Shaping an antibody interface against a Pseudomonas DUF2511 protein

The surface covered by the binder centres on a helix near the target's C-terminus and the long loop leading into it, where hydrophobic side chains lie among polar and charged ones. The target is a DUF2511 domain-containing protein from Pseudomonas, and the binder is an antibody Fv. All structures here are computed, so every effect on binding is a prediction rather than a measurement.

Target sequence: MIQGLKFTVITVCVLAAFNCAAGTKTQTVSRVDFAEAWPFTVDSVDLTCEGPSPKALARTDDGTVYALNGSARSAAKSRGWADGRDITKPSPTMPSVKMDYSNIVQIAQELCQGS

Starting design: VH: QVQLVQSGAEVKKPGSSVKVSCKASGGLLFIPRVGWVRQAPGQGLEWVGSVNVLLGTTNYARKFQGRVTITADKSSNIAYMELTSLRFEDTAVYYCARILVIYSYSDDNTDTEVLDVWGQGTTVTVSS VL: QSALTQPPSASGSPGQSVTISCTGTYNDIGDDTPVSWYQQHAGKVPKLMIFEDSKRASGVPDRFSGSKSGNTASLTVSGLQAEDEADYYCSSGLFDDSKIVFGGGTKLTVL

A model of the two together, with the target as the first chain:
Amino acid sequence: MIQGLKFTVITVCVLAAFNCAAGTKTQTVSRVDFAEAWPFTVDSVDLTCEGPSPKALARTDDGTVYALNGSARSAAKSRGWADGRDITKPSPTMPSVKMDYSNIVQIAQELCQGS
Amino acid sequence: QVQLVQSGAEVKKPGSSVKVSCKASGGLLFIPRVGWVRQAPGQGLEWVGSVNVLLGTTNYARKFQGRVTITADKSSNIAYMELTSLRFEDTAVYYCARILVIYSYSDDNTDTEVLDVWGQGTTVTVSS
Amino acid sequence: QSALTQPPSASGSPGQSVTISCTGTYNDIGDDTPVSWYQQHAGKVPKLMIFEDSKRASGVPDRFSGSKSGNTASLTVSGLQAEDEADYYCSSGLFDDSKIVFGGGTKLTVL
Repeated sequence: MIQGLKFTVITVCVLAAFNCAAGTKTQTVSRVDFAEAWPFTVDSVDLTCEGPSPKALARTDDGTVYALNGSARSAAKSRGWADGRDITKPSPTMPSVKMDYSNIVQIAQELCQGS
Repeated sequence: QVQLVQSGAEVKKPGSSVKVSCKASGGLLFIPRVGWVRQAPGQGLEWVGSVNVLLGTTNYARKFQGRVTITADKSSNIAYMELTSLRFEDTAVYYCARILVIYSYSDDNTDTEVLDVWGQGTTVTVSS
Repeated sequence: QSALTQPPSASGSPGQSVTISCTGTYNDIGDDTPVSWYQQHAGKVPKLMIFEDSKRASGVPDRFSGSKSGNTASLTVSGLQAEDEADYYCSSGLFDDSKIVFGGGTKLTVL
């Protein structure tokens, strides 16, 4: 049972290394938050969003950025993003298609609105 | 394993309102979005609208705009559809259904929505 | 009432093939807009049969097939059986639009 979703805005700034990501809004979502409804083959992702045509994105621990929605997939080759369907489990009710991750897309898209 | 169980039949007078419930059951499965479809006697399926259960965002068919309110209680996994200012032609079976997004592998990246799990239907009769 | 046009009825004898058409405008059904099909037996709830024009939902027999050409989608039921007698609805819905449209339905009678 999902009691609620944890929403974390992470601003990462490493002053000594000049690798500051200040102002980048992220939202971590994980298997623990979604239980059996968790759609991905990895345990957690950091969600981000780009642009006014919202491009919903998920970053895994290895730094790979995955495109989650059509707008992001259309830009993926030029931006160097992987396809989010590649880390998405088969649907338990229709195994020939991927699990529905539309709630995660909507959470990511909200990050464009609050930026 | 997902099941949608709807509230019982309603008999209503013209001008009144009806509120139909739709509860997800059959385990702890998450249902991200619920759609509502109605079917008048002897007629076809007609889209009413949808709600995102987690975020509460809605989308209503133009025909029902202003008369329908679709809500969800994410803590209990119950969605509701309320239709106001009832008319005789609102007599129908009202179905809730899970919206499943199909993520296309086509070159045009066209993602679609289907209704893969349906509630049993709730008969609403508008009668004087 | 419906933006998608289906014949109101279709019929066939056991063992034959029957094709049900679903025609829309360019914006409803085109080369880029996938179509789904639902079966509804009398007094029962609808059941998803076909999605993405031609893919069968889980448990749907392979005698049900779908296709699309231009603005017309087709559902073909081959090897017709008595239990195929039902109403059939085409549907389209783009995720980005959050809107689902149904055809008017076709009553399939098995003679």

Numbering runs sequentially along each chain, without an antibody numbering scheme. Each mutant is made from the current lead, initially the starting design, and its edits are kept only where stated.

The first mutant combines heavy-chain Y to E at position 103 with light-chain F to W at position 51. The tyrosine, in CDR-H3, lies against target R85 and Y101 and hydrogen-bonds to the target backbone, while the framework phenylalanine covers target M94 and V97. This binder is predicted to stick far worse than the current lead. No reliable pose emerges, and neither edit can be blamed alone.

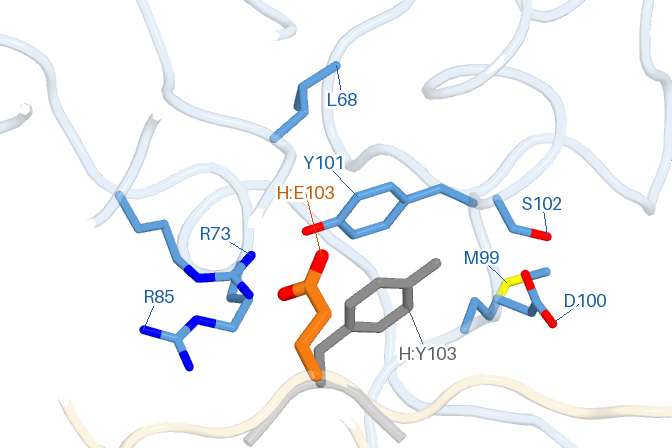
Heavy-chain Y to E at position 103 near target R85 and Y101, with the old side chain gray, the new orange and target residues blue. Each close-up shows one of several predicted models, with close polar atoms joined by dashes; a bond that most other predictions lack is treated as absent in the text.

Heavy-chain I to E at position 102 alters a CDR-H3 contact with target V97. The modelled interaction is greatly weakened. The binder cannot be placed confidently, perhaps because a charge suits this hydrophobic neighbour poorly.

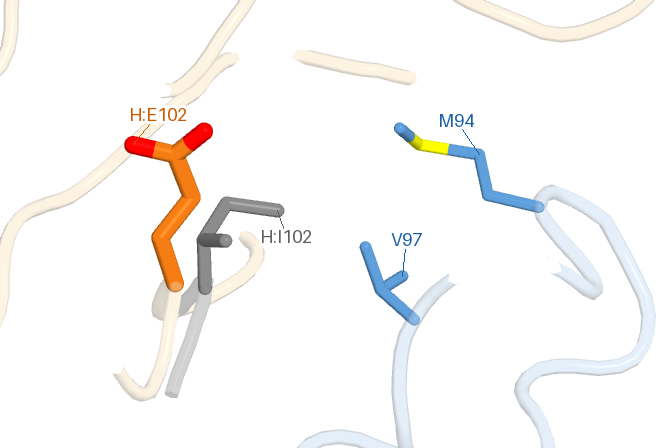
Heavy-chain I to E at position 102, with target M94 and V97.

Heavy-chain I to F at position 31, a CDR-H1 site without stable contact, accompanies Y to F at position 103, which removes the hydroxyl near target Y101 and S102. The predicted advantage goes to the mutant by a wide margin, and it becomes the current lead. Heavy-chain F31 remains unengaged, while F103 loses the backbone hydrogen bonds but nestles among target R85, D100, Y101, S102 and V105. Broader packing plausibly outweighs those bonds, though this pair does not separate the edits.

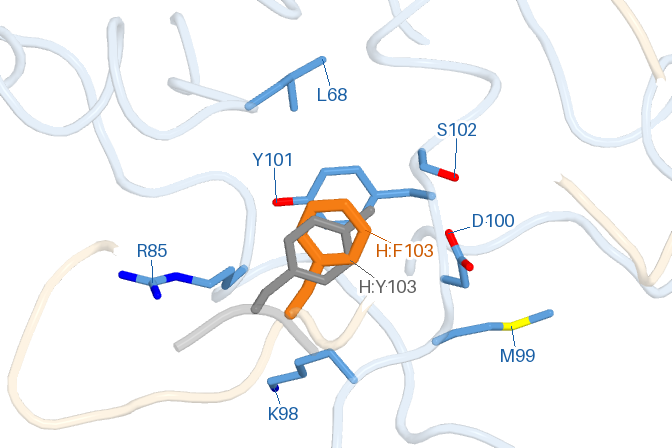
Heavy-chain Y to F at position 103, with target R85, D100, Y101 and S102.

Heavy-chain F to L at position 30 trims a CDR-H1 residue touching target E36 and A37. Applied to the current lead, it is computed to be roughly binding-neutral. Leucine still reaches target A37, suggesting that the ring is dispensable.

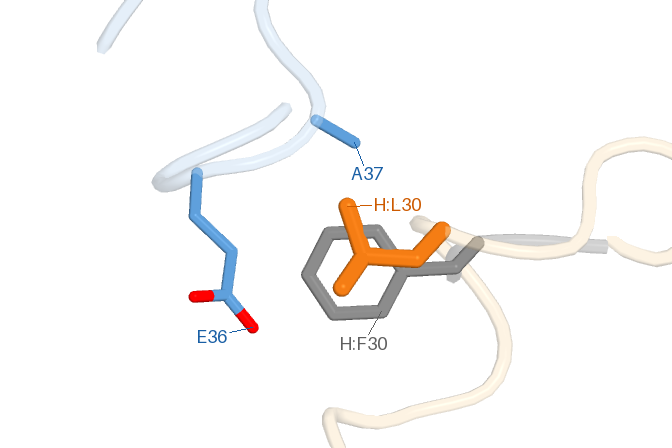
Heavy-chain F to L at position 30, with target E36 and A37.

Light-chain F to L at position 51 and F to Y at position 95 change the ring over target M94 and V97 and a CDR-L3 ring against target S102, V105 and Q106. The mutant about ties on predicted affinity. The new residues keep only target M94 and S102, respectively, but a hydrogen bond from light-chain S58 to the backbone of target T93 may compensate.

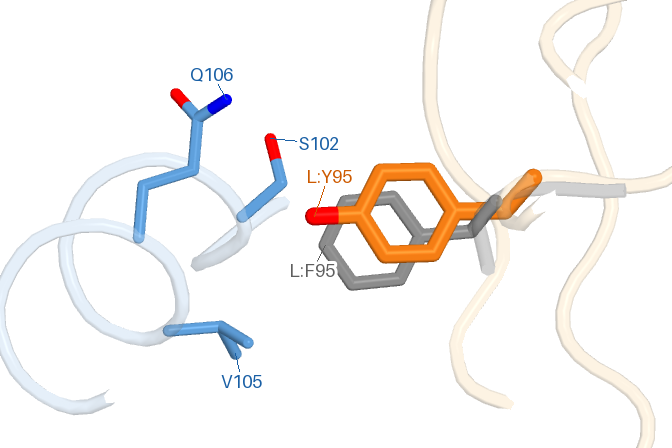
Light-chain F to Y at position 95, with target S102, V105 and Q106.

Heavy-chain N to W at position 109 replaces a CDR-H3 contact with target R73, and light-chain F to L at position 95 replaces the ring against the helix. If both are introduced, the predicted verdict is severe impairment. Neither new residue holds a contact, and either loss could contribute.

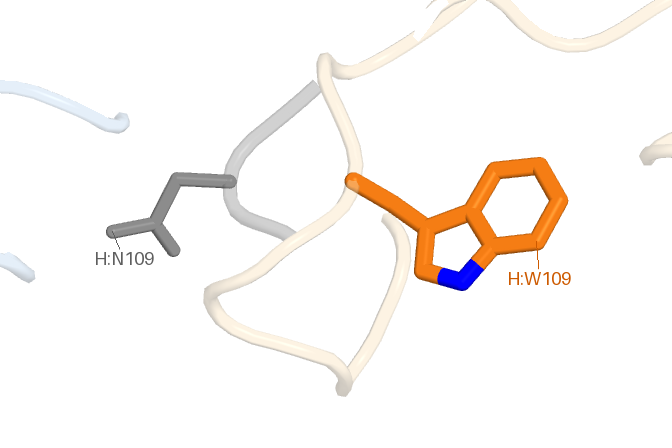
Heavy-chain N to W at position 109.

Heavy-chain L to Q at position 55, in CDR-H2, and N to L at position 109 alter residues resting on target Q106 and R73, respectively. This binder is expected to stick less well than the current lead. The glutamine hydrogen-bonds to target E110, but both old contacts vanish, as does the bond from heavy-chain N52 to target N103, probably an unfavourable exchange.

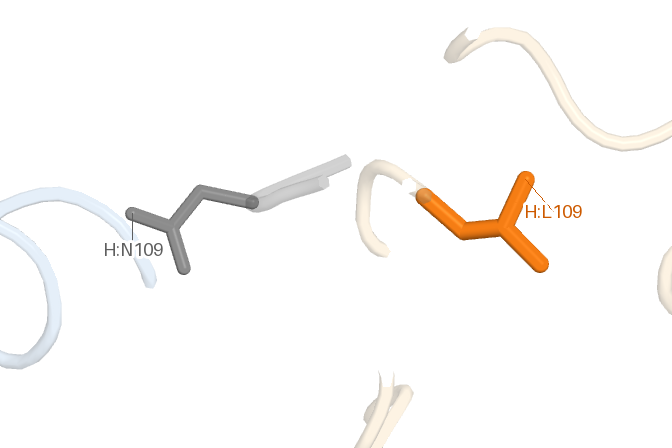
Heavy-chain N to L at position 109.

Another mutant joins heavy-chain F to R at position 103, Y to H at position 105 and N to W at position 109 with light-chain S to Y at position 98. The old heavy-chain residues touch target R73, R85, D86, K98 and the start of the helix, while the serine has no stable partner. The computed interaction is much weaker. No dependable pose remains, although repulsion between the new arginine and target R85 is one possible cause.

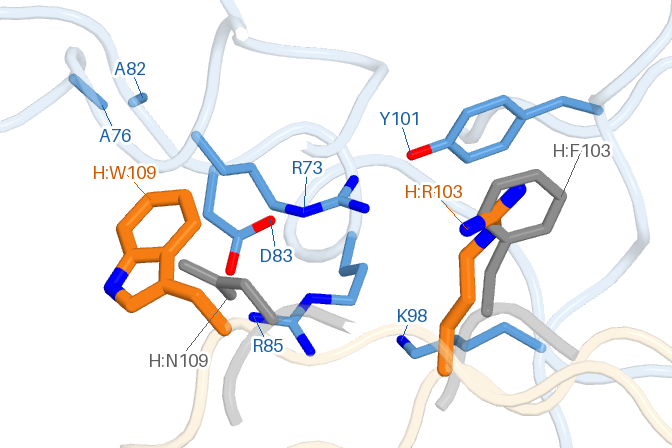
Heavy-chain F to R at position 103 and N to W at position 109, with target R73, R85 and Y101.

Heavy-chain R to N at position 33 changes a CDR-H1 residue grazing target Q106, while F to Y at position 103 changes the ring between target R85 and V105. Predicted binding strongly favours the current lead. The asparagine hydrogen-bonds to target S102, and the tyrosine regains its backbone bonds but loses target V105, again suggesting that packing matters more.

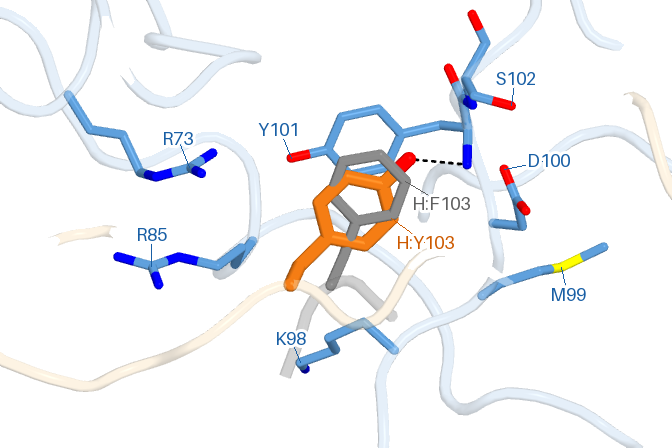
Heavy-chain F to Y at position 103, with target R85, Y101 and S102.

Heavy-chain R to S at position 98 and V to N at position 101 affect a glancing contact with target T93 and packing against target D100 and S102, respectively. Together they disfavour modelled binding. The serine finds no partner, and the asparagine keeps only the backbone hydrogen bond to target D100, so lost packing may be responsible.

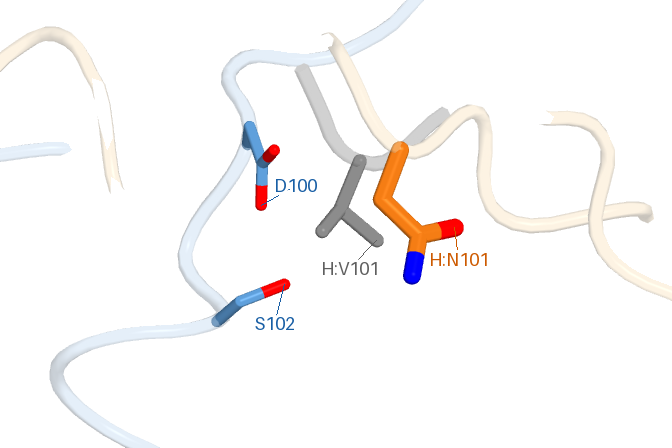
Heavy-chain V to N at position 101, with target D100 and S102.

Heavy-chain L to F at position 100 enlarges a CDR-H3 residue lying on target M94 and D100. The mutant wins on predicted affinity and becomes the current lead. The ring keeps both contacts and adds target V97, apparently covering the loop's hydrophobic patch more fully.

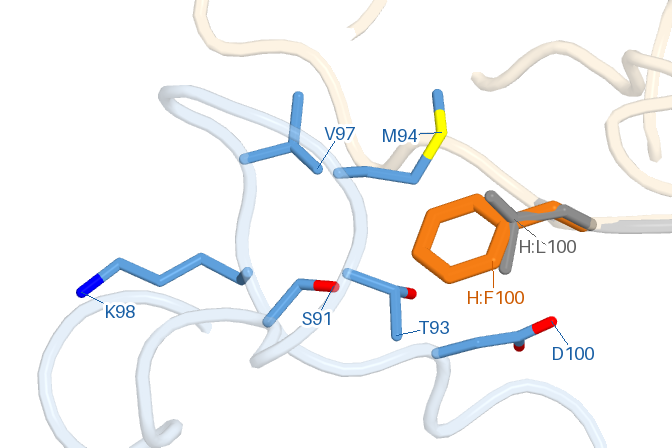
Heavy-chain L to F at position 100, with target M94, V97 and D100.

Next come heavy-chain F to L at position 30, R to N at position 33, Y to E at position 105 and D to P at position 107. The tyrosine engages target R85 and K98, the arginine brushes the helix, and the others lack stable contacts in this lead. With these edits, the predicted verdict is improvement, and all are carried forward. Heavy-chain L30 meets target F34, and heavy-chain N33 hydrogen-bonds to target S102 and Q106, while the glutamate only skims its neighbours and the proline stays unengaged. A better fit around the helix may explain the gain, but no single edit can claim it.

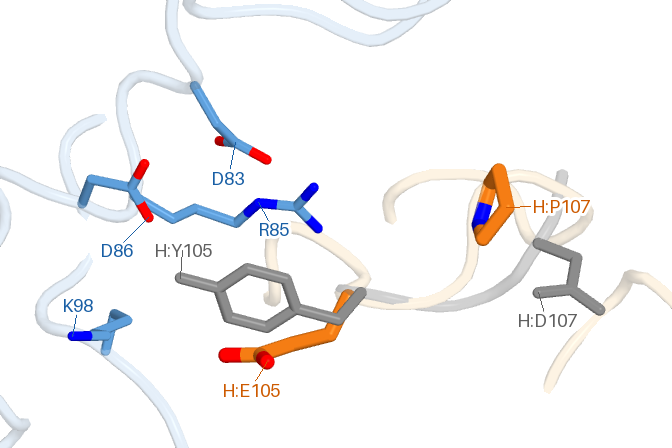
Heavy-chain Y to E at position 105 and D to P at position 107, with target R85, D86 and K98.

Heavy-chain L to N at position 55 replaces a residue now lying across target Q106, I107 and E110. This binder is predicted to hold far less tightly. The asparagine scarcely reaches the helix and the pose shifts. Like the earlier glutamine, it suggests that an amide cannot replace leucine's nonpolar surface.

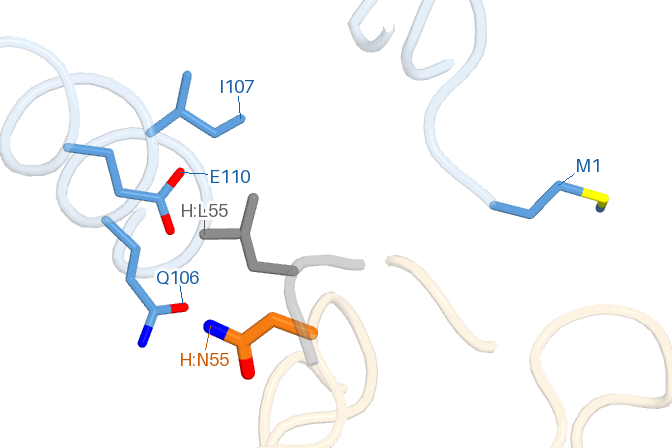
Heavy-chain L to N at position 55, with target Q106, I107 and E110.

Heavy-chain L to F at position 28, F to W at position 100 and S to Q at position 104 accompany light-chain R to I at position 56. In order, the old residues contact target E36 and P92, the hydrophobic patch, the R85 backbone and, faintly, P95. The modelled interaction is sharply weakened. The tryptophan finds new loop contacts but leaves target V97, the backbone bond at heavy-chain position 104 moves to target R73, and the other edited residues disengage. Added bulk may disturb the fit, though its source is unresolved.

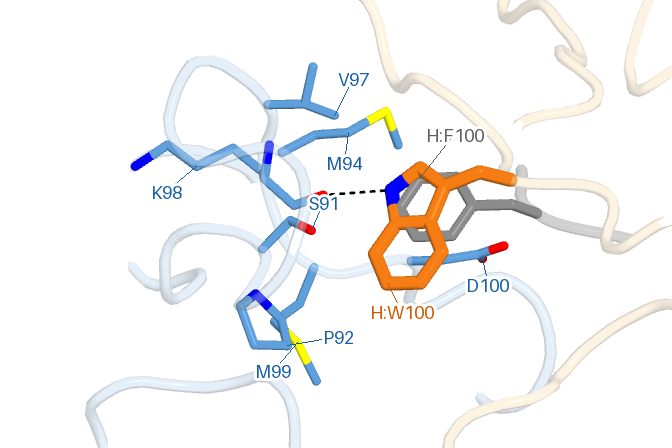
Heavy-chain F to W at position 100, with target M94, V97 and K98.

Heavy-chain F to Y at position 103, now alone, modifies the ring seated between target R85 and the start of the helix. The computed advantage lies heavily with the current lead. Tyrosine makes hydrogen bonds but gives up packing on target D100, S102 and V105. This isolates the hydroxyl as costly, probably because it changes how the ring sits.

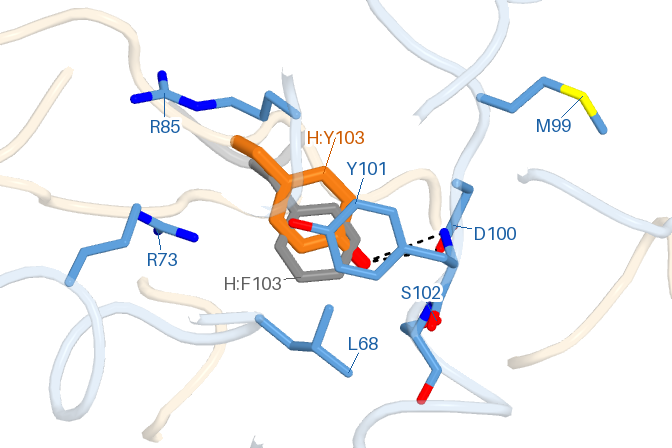
Heavy-chain F to Y at position 103, with target R85, D100 and S102.

Heavy-chain F to L at position 100, S to N at position 104 and E to Q at position 105 join light-chain A to L at position 57. The first two sites engage the target's hydrophobic patch and R85, while the others graze target R85, K98 and P95. The combination strongly disfavours predicted binding. The glutamine meets target K98, but the leucine misses target V97 and the pose shifts. Reversing the earlier gain at heavy-chain position 100 probably contributes.

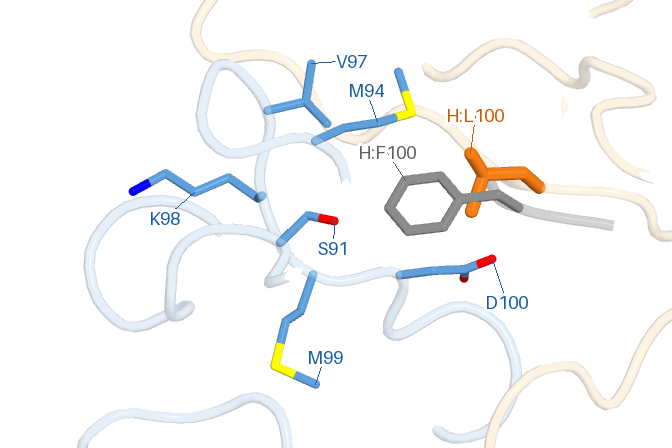
Heavy-chain F to L at position 100, with target M94, V97 and D100.

Heavy-chain I to R at position 102 replaces a residue now just brushing target V97. The mutant loses heavily on predicted affinity. Arginine lies against that valine, yet CDR-H1 contacts with target F34, E36 and P92 are lost. Taken with the glutamate result, this suggests that either charge is poorly tolerated, although the local contacts do not explain so large an effect.

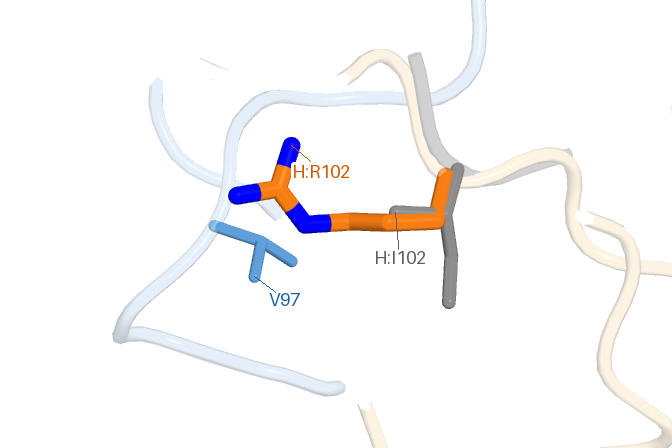
Heavy-chain I to R at position 102, with target V97.

The best design overall carries heavy-chain L30, F31, N33, F100, F103, E105 and P107, with the light chain unchanged. Its interface is modelled confidently, and it is predicted to bind far better than the start.

Final design: VH: QVQLVQSGAEVKKPGSSVKVSCKASGGLLLFPNVGWVRQAPGQGLEWVGSVNVLLGTTNYARKFQGRVTITADKSSNIAYMELTSLRFEDTAVYYCARIFVIFSESPDNTDTEVLDVWGQGTTVTVSS VL: QSALTQPPSASGSPGQSVTISCTGTYNDIGDDTPVSWYQQHAGKVPKLMIFEDSKRASGVPDRFSGSKSGNTASLTVSGLQAEDEADYYCSSGLFDDSKIVFGGGTKLTVL

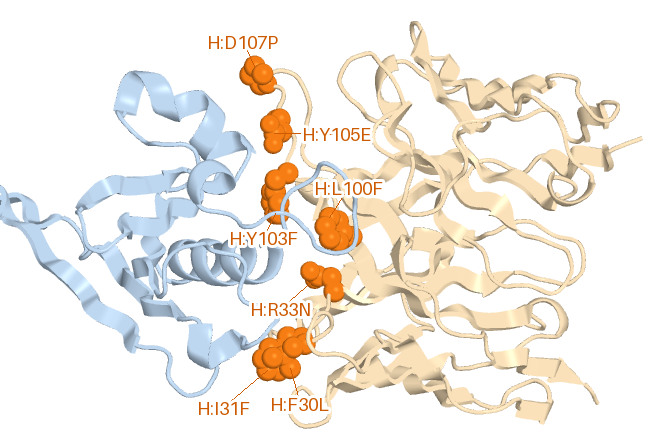
The final complex, with the target pale blue, the binder pale orange and side chains that differ from the start as orange spheres.

For this target, the predictions favour close nonpolar packing: heavy-chain F103 between target R85 and V105, heavy-chain F100 over target M94 and V97, heavy-chain L55 along the helix, and an uncharged, hydrophobic residue at heavy-chain position 102. Less directly tested support comes from light-chain rings at positions 51 and 95, hydrogen bonds from heavy-chain N33 and N52 to the helix, and a salt bridge from heavy-chain D111 to target R73. In the heavy chain, the predictions argue against a hydroxyl or charge at position 103, a charge at position 102 and an amide at position 55, even where the edit offers a new hydrogen bond.